Designing a minibinder against a Halobacteriales restriction endonuclease

The surface this binder covers, on a restriction endonuclease from Halobacteriales, is made mostly of loops and helices and mixes hydrophobic side chains with acidic and basic ones. All structures and binding outcomes here are computed, not measured.

Target sequence: MLVPSPVPPCAETLTERQRCELGRYFERHAENDACYRDPLLLALVVAGDKPAAEISATEFAFPEHPWTPHRGLIALCELFELSYRRIGQGTGNDWFIAPTDGRLDLLPSSEKADRNRAWHRRLGVVLGYPPEAIDFFIDTDGTERTRPRDLLKRGVFSPEELAYTRFVFYIHDDSINGYERAIETGRAVRARFTELAEMWHLPALAAIADDVFEEAKHTVTSSQ

Starting binder, 63 residues: VKEGEIDKAQFEIVIKKMPFKITPEQAKEYRDVMDAKGAMTVKEIADLFGIQSPRFLLLLNNL

Predicted complex (target, then binder):
């Protein structure tokens, strides 16, 4: 999943403007838990760790662009030399970002009627998901994965281990081995956010990741 | 809540955290269905909302 970008961006240093604008973006998301994944995904794309991501253009993230928050997202992408493209219709803000237009040219049709198994496979490839995760998603229609909270009752994994799966931004296979791989990946990804927050001097990124982890632990252990 | 089911409390988390806007009228409609059923599976919620995006499905799978 986390594959270095083929374009070698300088993820270790940011210009002052880049740091300032990214910092404001993170701070706004730290104060609003809708679209909680967006700042984490953006950070991974900027760092070159993720080949593409789906980001929402929301008014809370870009309050300087009321009614047209996509202008804020576009400005942020241009500041980081990222390509961007909207696909989809209806209720979603289906903005995709990537280091190159070529990656985005692989995106599937924007037509809702075309969102079949092939559509989802193509999207998973563009977003850099492992082939086995894509296969599992398609085979289960994304609706039949055993959830971390249900798996907890089987006594194999701790709440902390299962909470790491929140940092795997795709539906993975739900075998014991599938969860073990997701936990391992999630540990690495969470550690990466701490590293990036220090490297960029943007502690809000680490705070967001910490909040996501703590919420995930709470969700896993919440029994009804 | 049985394995694989989402209850009202988790459903309210969906409404709060979903990456899509819905109208207050839509939200009321969806809440009424949830209230009548008491619990719903991930598939039932996806069908109710009419949303099949991987992003939405991941949210549901993480509840």
């Amino acid at each position: 999943m986390l594959v270095p970008s083929p374009v070698p961006p300088c993820a270790e240093t940011l210009t002052e403007r880049q740091r300032c604008e990214l910092g404001r973006y993170f701070e706004r998301h730290a104060e609003n838990d809708a679209c909680y994944r967006d700042p984490l995904l953006l950070a991974l794309v900027v760092a070159g760790d993720k080949p593409a991501a789906e980001i929402s253009a929301t008014e809370f993230a870009f309050p300087e662009h009321p009614w047209t928050p996509h202008r804020g997202l576009i400005a942020l992408c241009e500041l980081f030399e990222l390509s961007y493209r909207r696909i989809g219709q209806g209720t979603g803000n289906d903005w995709f970002i990537a280091p190159t237009d070529g990656r985005l040219d692989l995106l599937p049709s924007s037509e809702k009627a075309d969102r079949n198994r092939a559509w989802h496979r193509r999207l998973g490839v563009v977003l850099g998901y492992p082939p086995e995760a894509i296969d599992f998603f398609i085979d289960t229609d994304g609706t039949e994965r055993t959830r971390p909270r249900d798996l907890l009752k089987r006594g194999v994994f701790s709440p902390e281990e299962l909470a790491y799966t929140r940092f795997v931004f795709y539906i993975h296979d739900d075998s014991i081995n599938g969860y073990e791989r997701a936990i391992e990946t999630g540990r690495a990804v969470r550690a990466r956010f701490t590293e990036l927050a220090e490297m960029w001097h943007l502690p809000a990124l680490a705070a967001i990741a910490d909040d996501v982890f703590e919420e995930a632990k709470h969700t896993v252990t919440s029994s009804q | 809540v049985k394995e694989g089911e989402i209850d009202k409390a988790q459903f309210e988390i969906v409404i709060k955290k979903m990456p899509f806007k819905i109208t207050p009228e839509q939200a009321k409609e969806y809440r009424d269905v949830m209230d009548a059923k008491g619990a719903m599976t991930v598939k039932e919620i996806a069908d109710l909302f009419g949303i099949q995006s991987p992003r939405f499905l991941l949210l549901l799978n993480n509840l």

Each candidate makes several replacements in the baseline, the best binder so far.

Would V42L+Q52R+N62D count as affinity maturation? Yes, predicted affinity rises. Binder Asn62 hydrogen-bonds to target Arg145; Asp62 trades that for a hydrogen bond to Tyr36 and salt bridges with Arg37 and Arg166. Binder Arg52 pairs with target Asp141, where glutamine only grazed His120, and binder Leu42 reaches target Arg147 as well as Thr143. Charge matching probably helps, though no replacement is tested alone. This candidate becomes the baseline.

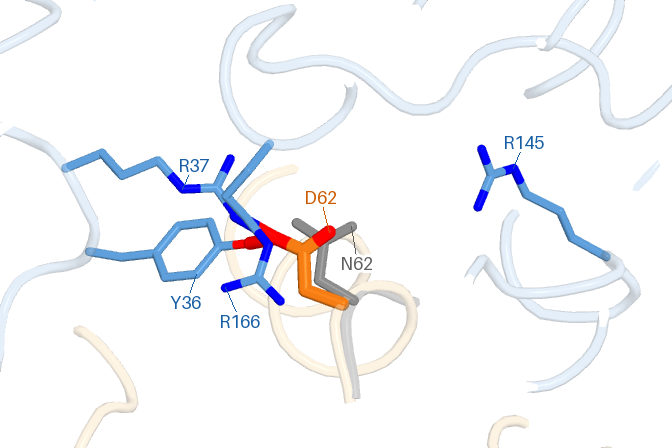
N62D, with the old side chain in gray, the new one in orange, and target Tyr36, Arg37, Arg145 and Arg166 in blue. Dashes in these pictures mark polar contacts in a single prediction; the description keeps to bonds found in a majority of the models.

Would E3S+G4H+D62P+L63A be preferred over the baseline? No, the baseline is predicted to bind far better, and the candidate cannot be placed reliably. It removes the binder acids that pair with target Arg154, Arg37 and Arg166. Proline may also distort the end of the binder's fourth helix.

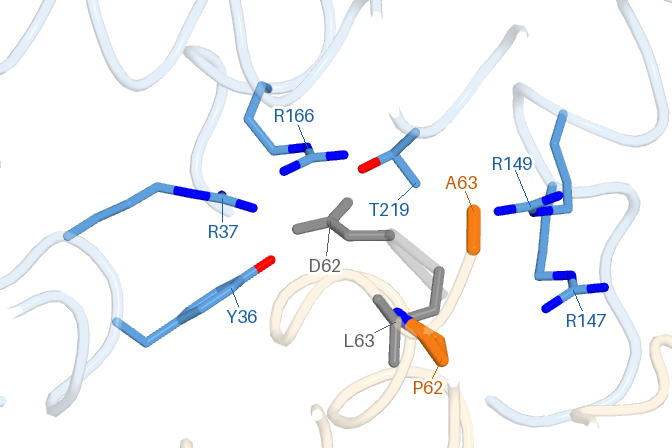
D62P and L63A laid onto the earlier design's pose, near target Arg37, Arg149 and Arg166.

How does P54Y+R55S+L58W change binding? It erodes predicted binding. Binder Tyr54 leaves target Leu123 and reaches Tyr129, Tyr170 and Ile171, while binder Trp58 spreads onto target Tyr36 and Arg166. However, Ser55 lacks arginine's salt bridge to target Asp38, and binder Asp62 loses its bridge to target Arg37. The larger rings may crowd their neighbor out of position.

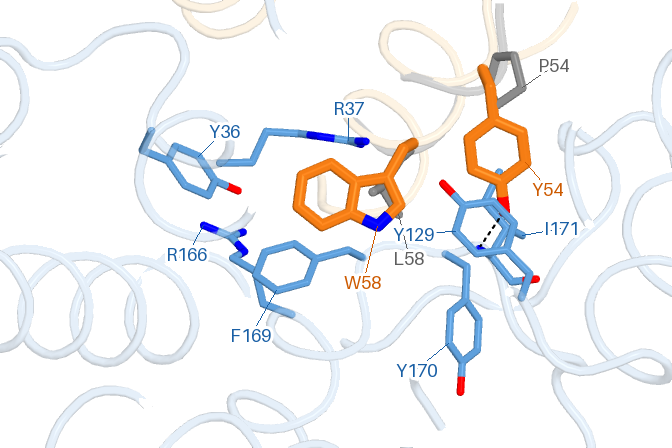
L58W and P54Y among target Arg37, Tyr129, Phe169, Tyr170 and Ile171.

Does V1A+R52F+R55L mature affinity? No, computed affinity falls steeply. Binder Phe52 cannot keep the salt bridge to target Asp141, and binder Leu55 gives up the polar links to target Asp38 and Ser56, resting against Arg37 and Glu54. Binder position 1 makes little contact either way. Hydrophobic side chains seem poor partners for these polar sites.

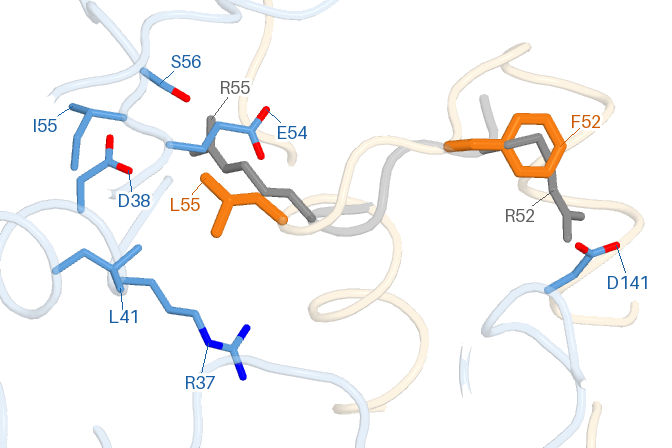
R55L and R52F with target Arg37, Asp38, Glu54, Ser56 and Asp141.

Would I6A+K43S+L58K+L63F engage the target better than the baseline? No, it is expected to bind much less well, and its placement is uncertain. Binder Leu58 normally lies against target Arg37, Phe169, Tyr170 and Ile171. Lysine would bring a positive charge into this largely hydrophobic site beside an arginine, a plausible cost, although the other replacements may contribute.

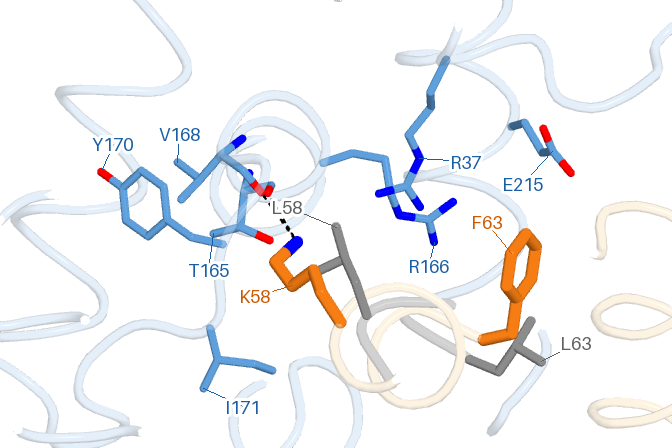
L58K and L63F with target Arg37, Arg166, Tyr170 and Ile171.

What does K16H+K43V+L58T+D62E do to binding? It sharply weakens predicted binding, leaving no dependable model of the complex. Binder Thr58 offers less hydrophobic surface than leucine, and Glu62 keeps its charge but may overreach target Arg37 and Arg166. Binder His16, usually neutral, is unlikely to preserve lysine's salt bridge to target Asp33.

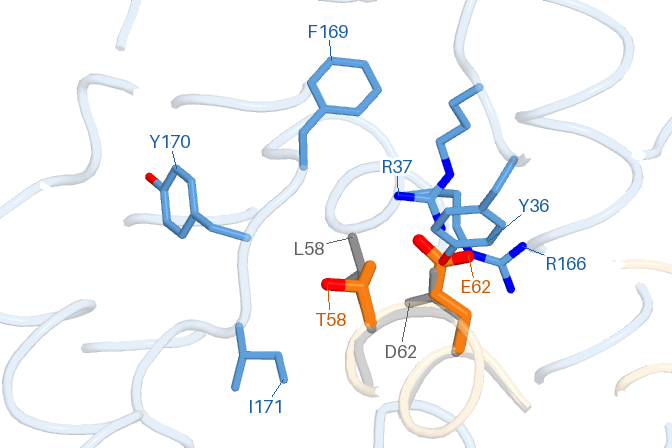
D62E and L58T laid onto the earlier design's pose, beside target Arg37, Arg166, Phe169 and Tyr170.

Is K2L+G4K+I51L+L58F an affinity-maturing change? No, modelled affinity drops heavily, and no trustworthy arrangement emerges. Phenylalanine keeps binder position 58 hydrophobic, but its flat ring may fit less well than leucine. Binder Gly4, whose backbone bonds to target Asp150, also gives way to a less flexible residue. These effects cannot be separated.

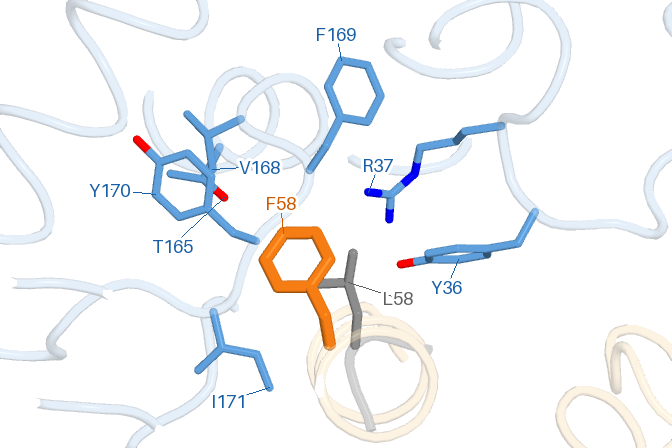
L58F laid onto the earlier design's pose, with target Arg37, Phe169, Tyr170 and Ile171.

Is E3A+E5A+L63E preferable to the baseline? No, the prediction strongly favors the baseline and leaves the candidate's position unresolved. Binder Ala3 cannot form glutamate's salt bridge to target Arg154. Binder Glu5 and Leu63 hold target Arg147 and Arg149, respectively, through backbone hydrogen bonds, so the old contacts do not readily explain so large a loss.

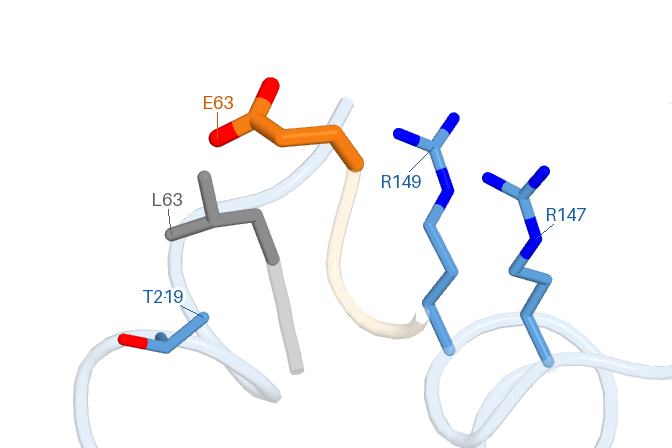
L63E with target Arg147, Arg149 and Thr219.

How does binding respond to P54F+L60Q+N61M? It is predicted to weaken greatly, with no clear docking geometry. Compact binder Pro54 sits against target Leu123 and Phe137, where phenylalanine may be too bulky. Methionine at binder position 61 also lacks the polar group that lets asparagine bond to the backbone of target Gly142.

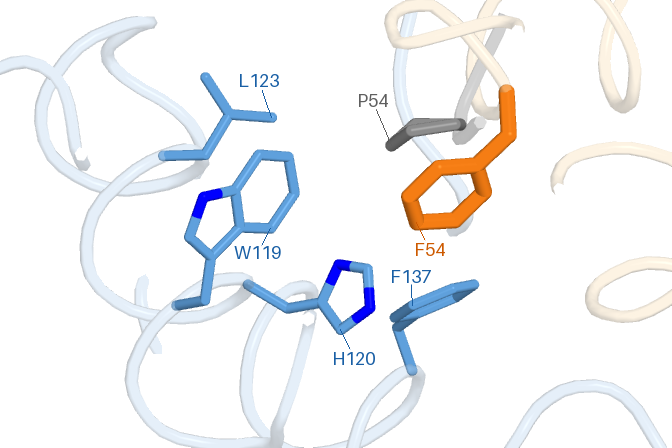
P54F with target Trp119, His120, Leu123 and Phe137.

Would E5D+K17D mature affinity? No, it severely erodes predicted affinity. Binder Lys17 touches target Asp33 and forms a salt bridge with Glu215; Asp17 instead sets a negative charge near that glutamate. Binder position 5 also loses its backbone bond to target Arg147, and contacts shift at both ends of the binder. Turning attraction into repulsion is a likely contributor.

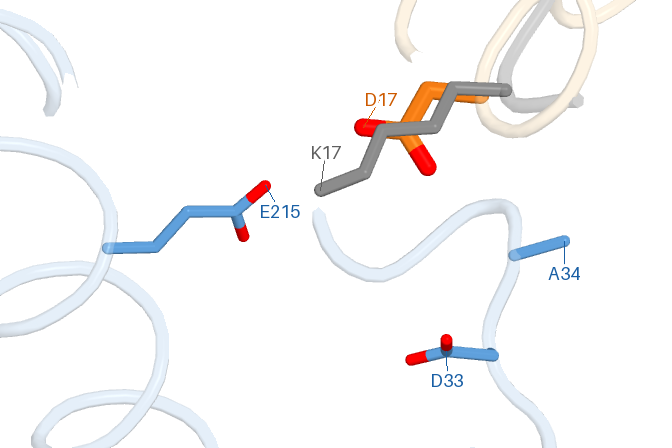
K17D with target Asp33, Ala34 and Glu215.

Would E5L+I6V+Q10E+L60F be chosen over the baseline? No, the baseline binds far better in the computation, and the candidate finds no convincing position. Binder Glu5 makes a backbone bond to target Arg147, which binder Ile6, Gln10 and Leu60 only brush. These sparse contacts leave the loss unexplained.

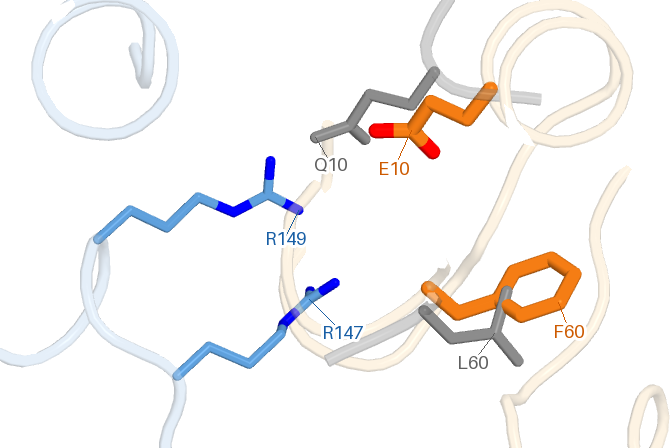
Q10E and L60F with target Arg147 and Arg149.

What is the effect of K21S+K43R+L57R on binding? Predicted binding deteriorates badly, and the bound geometry is uncertain. Binder Leu57 rests on target Phe137, so arginine would put a long, charged side chain into a hydrophobic contact. That looks more disruptive than changing the binder's peripheral Lys21 or keeping position 43 basic, but none is tested separately.

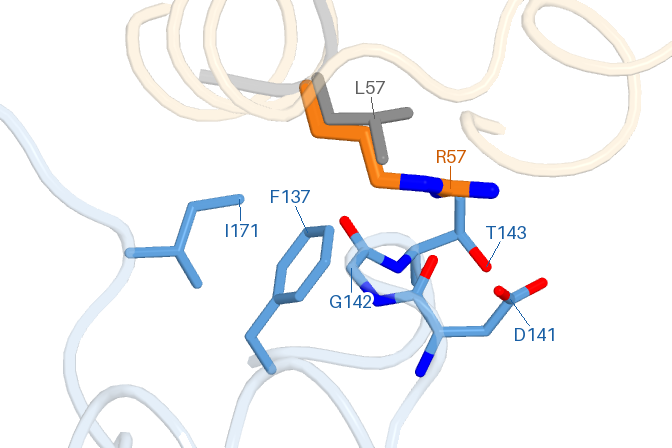
L57R laid onto the earlier design's pose, near target Phe137, Asp141, Gly142 and Ile171.

Does E3P+I51R+D62A improve affinity? No, computed affinity declines. Binder Ala62 keeps the backbone bond to target Arg166 but loses the salt bridges to Arg37 and Arg166 and the hydrogen bond to Tyr36. Binder Pro3 gives up the bridge to target Arg154, and Arg51 finds no lasting partner. The result is consistent with a useful role for the binder's Asp62 carboxylate.

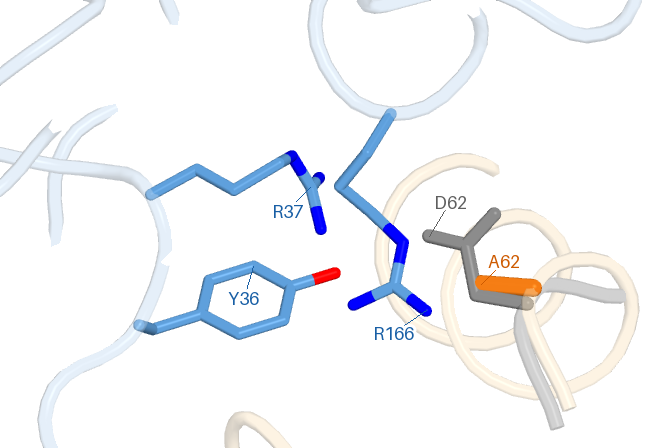
D62A with target Tyr36, Arg37 and Arg166.

Would F20P+I51N+R55S+N61H be preferred for engaging the target? Yes, it is predicted to bind better. Binder His61 keeps asparagine's contacts with target Gly142 and Ile171, and adds contact with Thr143 and a hydrogen bond to Arg145. Binder Ser55 exchanges arginine's links to target Asp38 and Ser56 for hydrogen bonding to Glu54, while binder Pro20 and Asn51 make no persistent contact. Histidine's polar ring may fill its site better, though the credit cannot be divided. The bridge to target Asp38 appears dispensable, which points to the bulky rings in the earlier P54Y+R55S+L58W. All four new replacements enter the baseline.

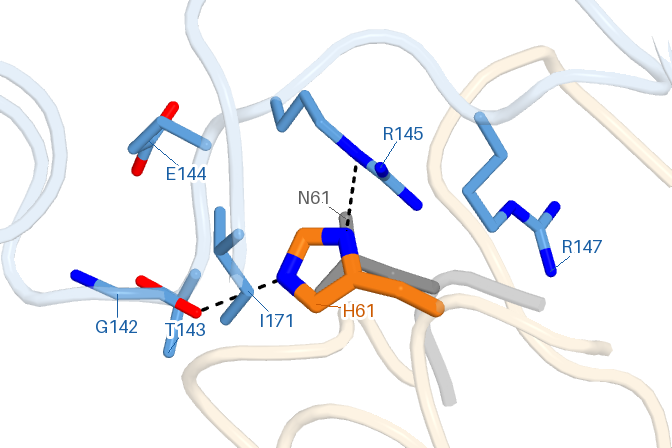
N61H with target Gly142, Thr143, Arg145 and Ile171.

How does E5R+A46W+P54V alter binding? It reduces modelled binding. Binder Val54 touches target Tyr129 in place of Leu123 and Leu127, and binder Arg5 loses the backbone bond to target Arg147. Binder Trp46 gains contact with target Thr143 as binder His61 loses it, and the salt bridge to target Asp141 passes from binder Arg52 to Lys43. The new contacts apparently do not repay those displaced.

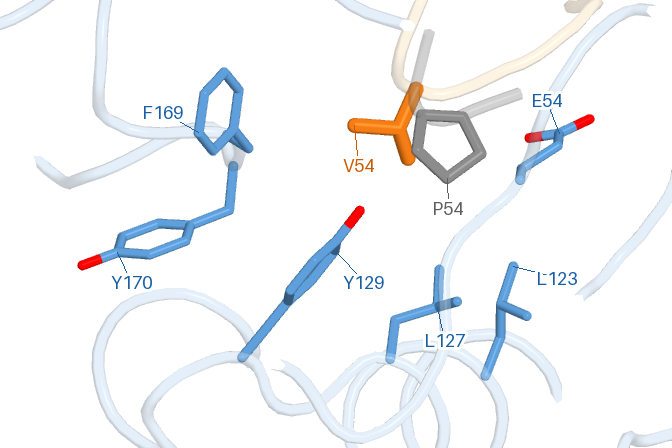
P54V with target Glu54, Leu123, Leu127 and Tyr129.

Would E3G+K16R be considered affinity-maturing? Yes, predicted affinity improves. Binder Lys16 only skims target Asp33 in this baseline, whereas Arg16 forms a salt bridge with it. Binder Gly3 gives up the bridge to target Arg154, but removes a negative charge beside Asp150 and makes a backbone bond to Arg147. Nearby, binder Lys2 now pairs with target Asp174. Arginine's reach and a more flexible terminus may both help, and both replacements are kept.

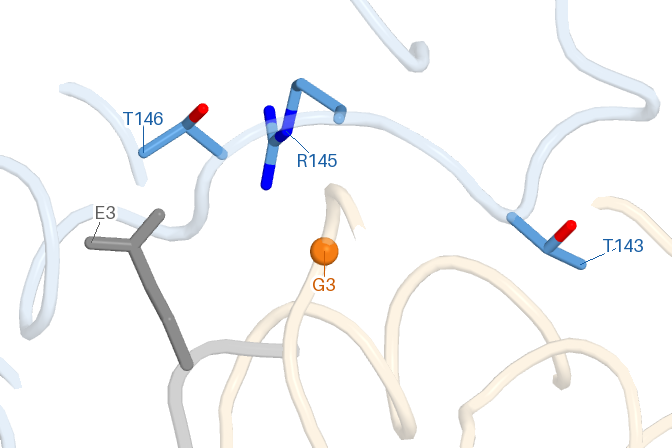
E3G, with the old binder laid onto the new pose, near target Thr143, Arg145 and Thr146.

This last candidate is the best overall and is predicted to bind far better than the starting design, with a confidently modelled interface. It carries E3G+K16R+F20P+V42L+I51N+Q52R+R55S+N61H+N62D.

Final binder: VKGGEIDKAQFEIVIRKMPPKITPEQAKEYRDVMDAKGAMTLKEIADLFGNRSPSFLLLLHDL

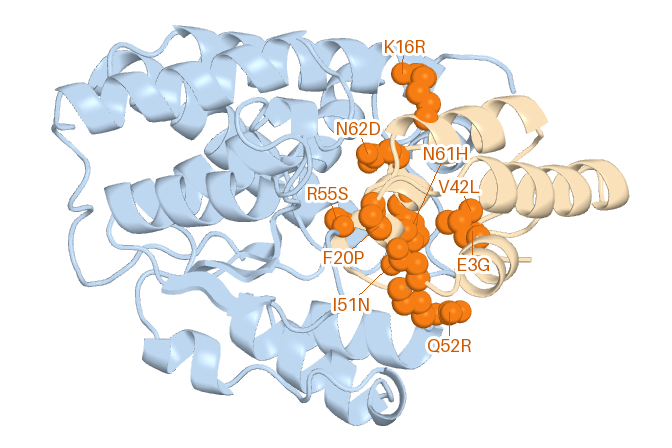
The final complex, with the target in pale blue, the binder in pale orange and side chains that differ from the start as orange spheres.

The predictions favor an interface centered on the binder's fourth helix, with hydrophobic side chains of modest size: Pro54 against target Leu123 and Leu127, Leu57 against Phe137, and Leu58 against Phe169, Tyr170 and Ile171. The helix's polar positions do best with Ser55 bonding to target Glu54 and Asn93, His61 to Gly142 and Arg145, and Asp62 to Tyr36, Arg37 and Arg166.

Around that helix, they favor basic binder residues facing target acids: Lys2 at Asp174, Arg16 at Asp33, Lys17 at Glu215 and Arg52 at Asp141. Binder Leu42 and Lys43 cover target Thr143, while backbone bonds from binder Gly3, Glu5 and Leu63 hold target Arg147 and Arg149.

Because replacements always come in groups, the cautions for single positions are inferences. The predictions favor binders that avoid aromatic bulk at positions 54 and 58, positive charge at 57 and 58, an acid at 17, and the loss of Pro54, Arg52 or Asp62.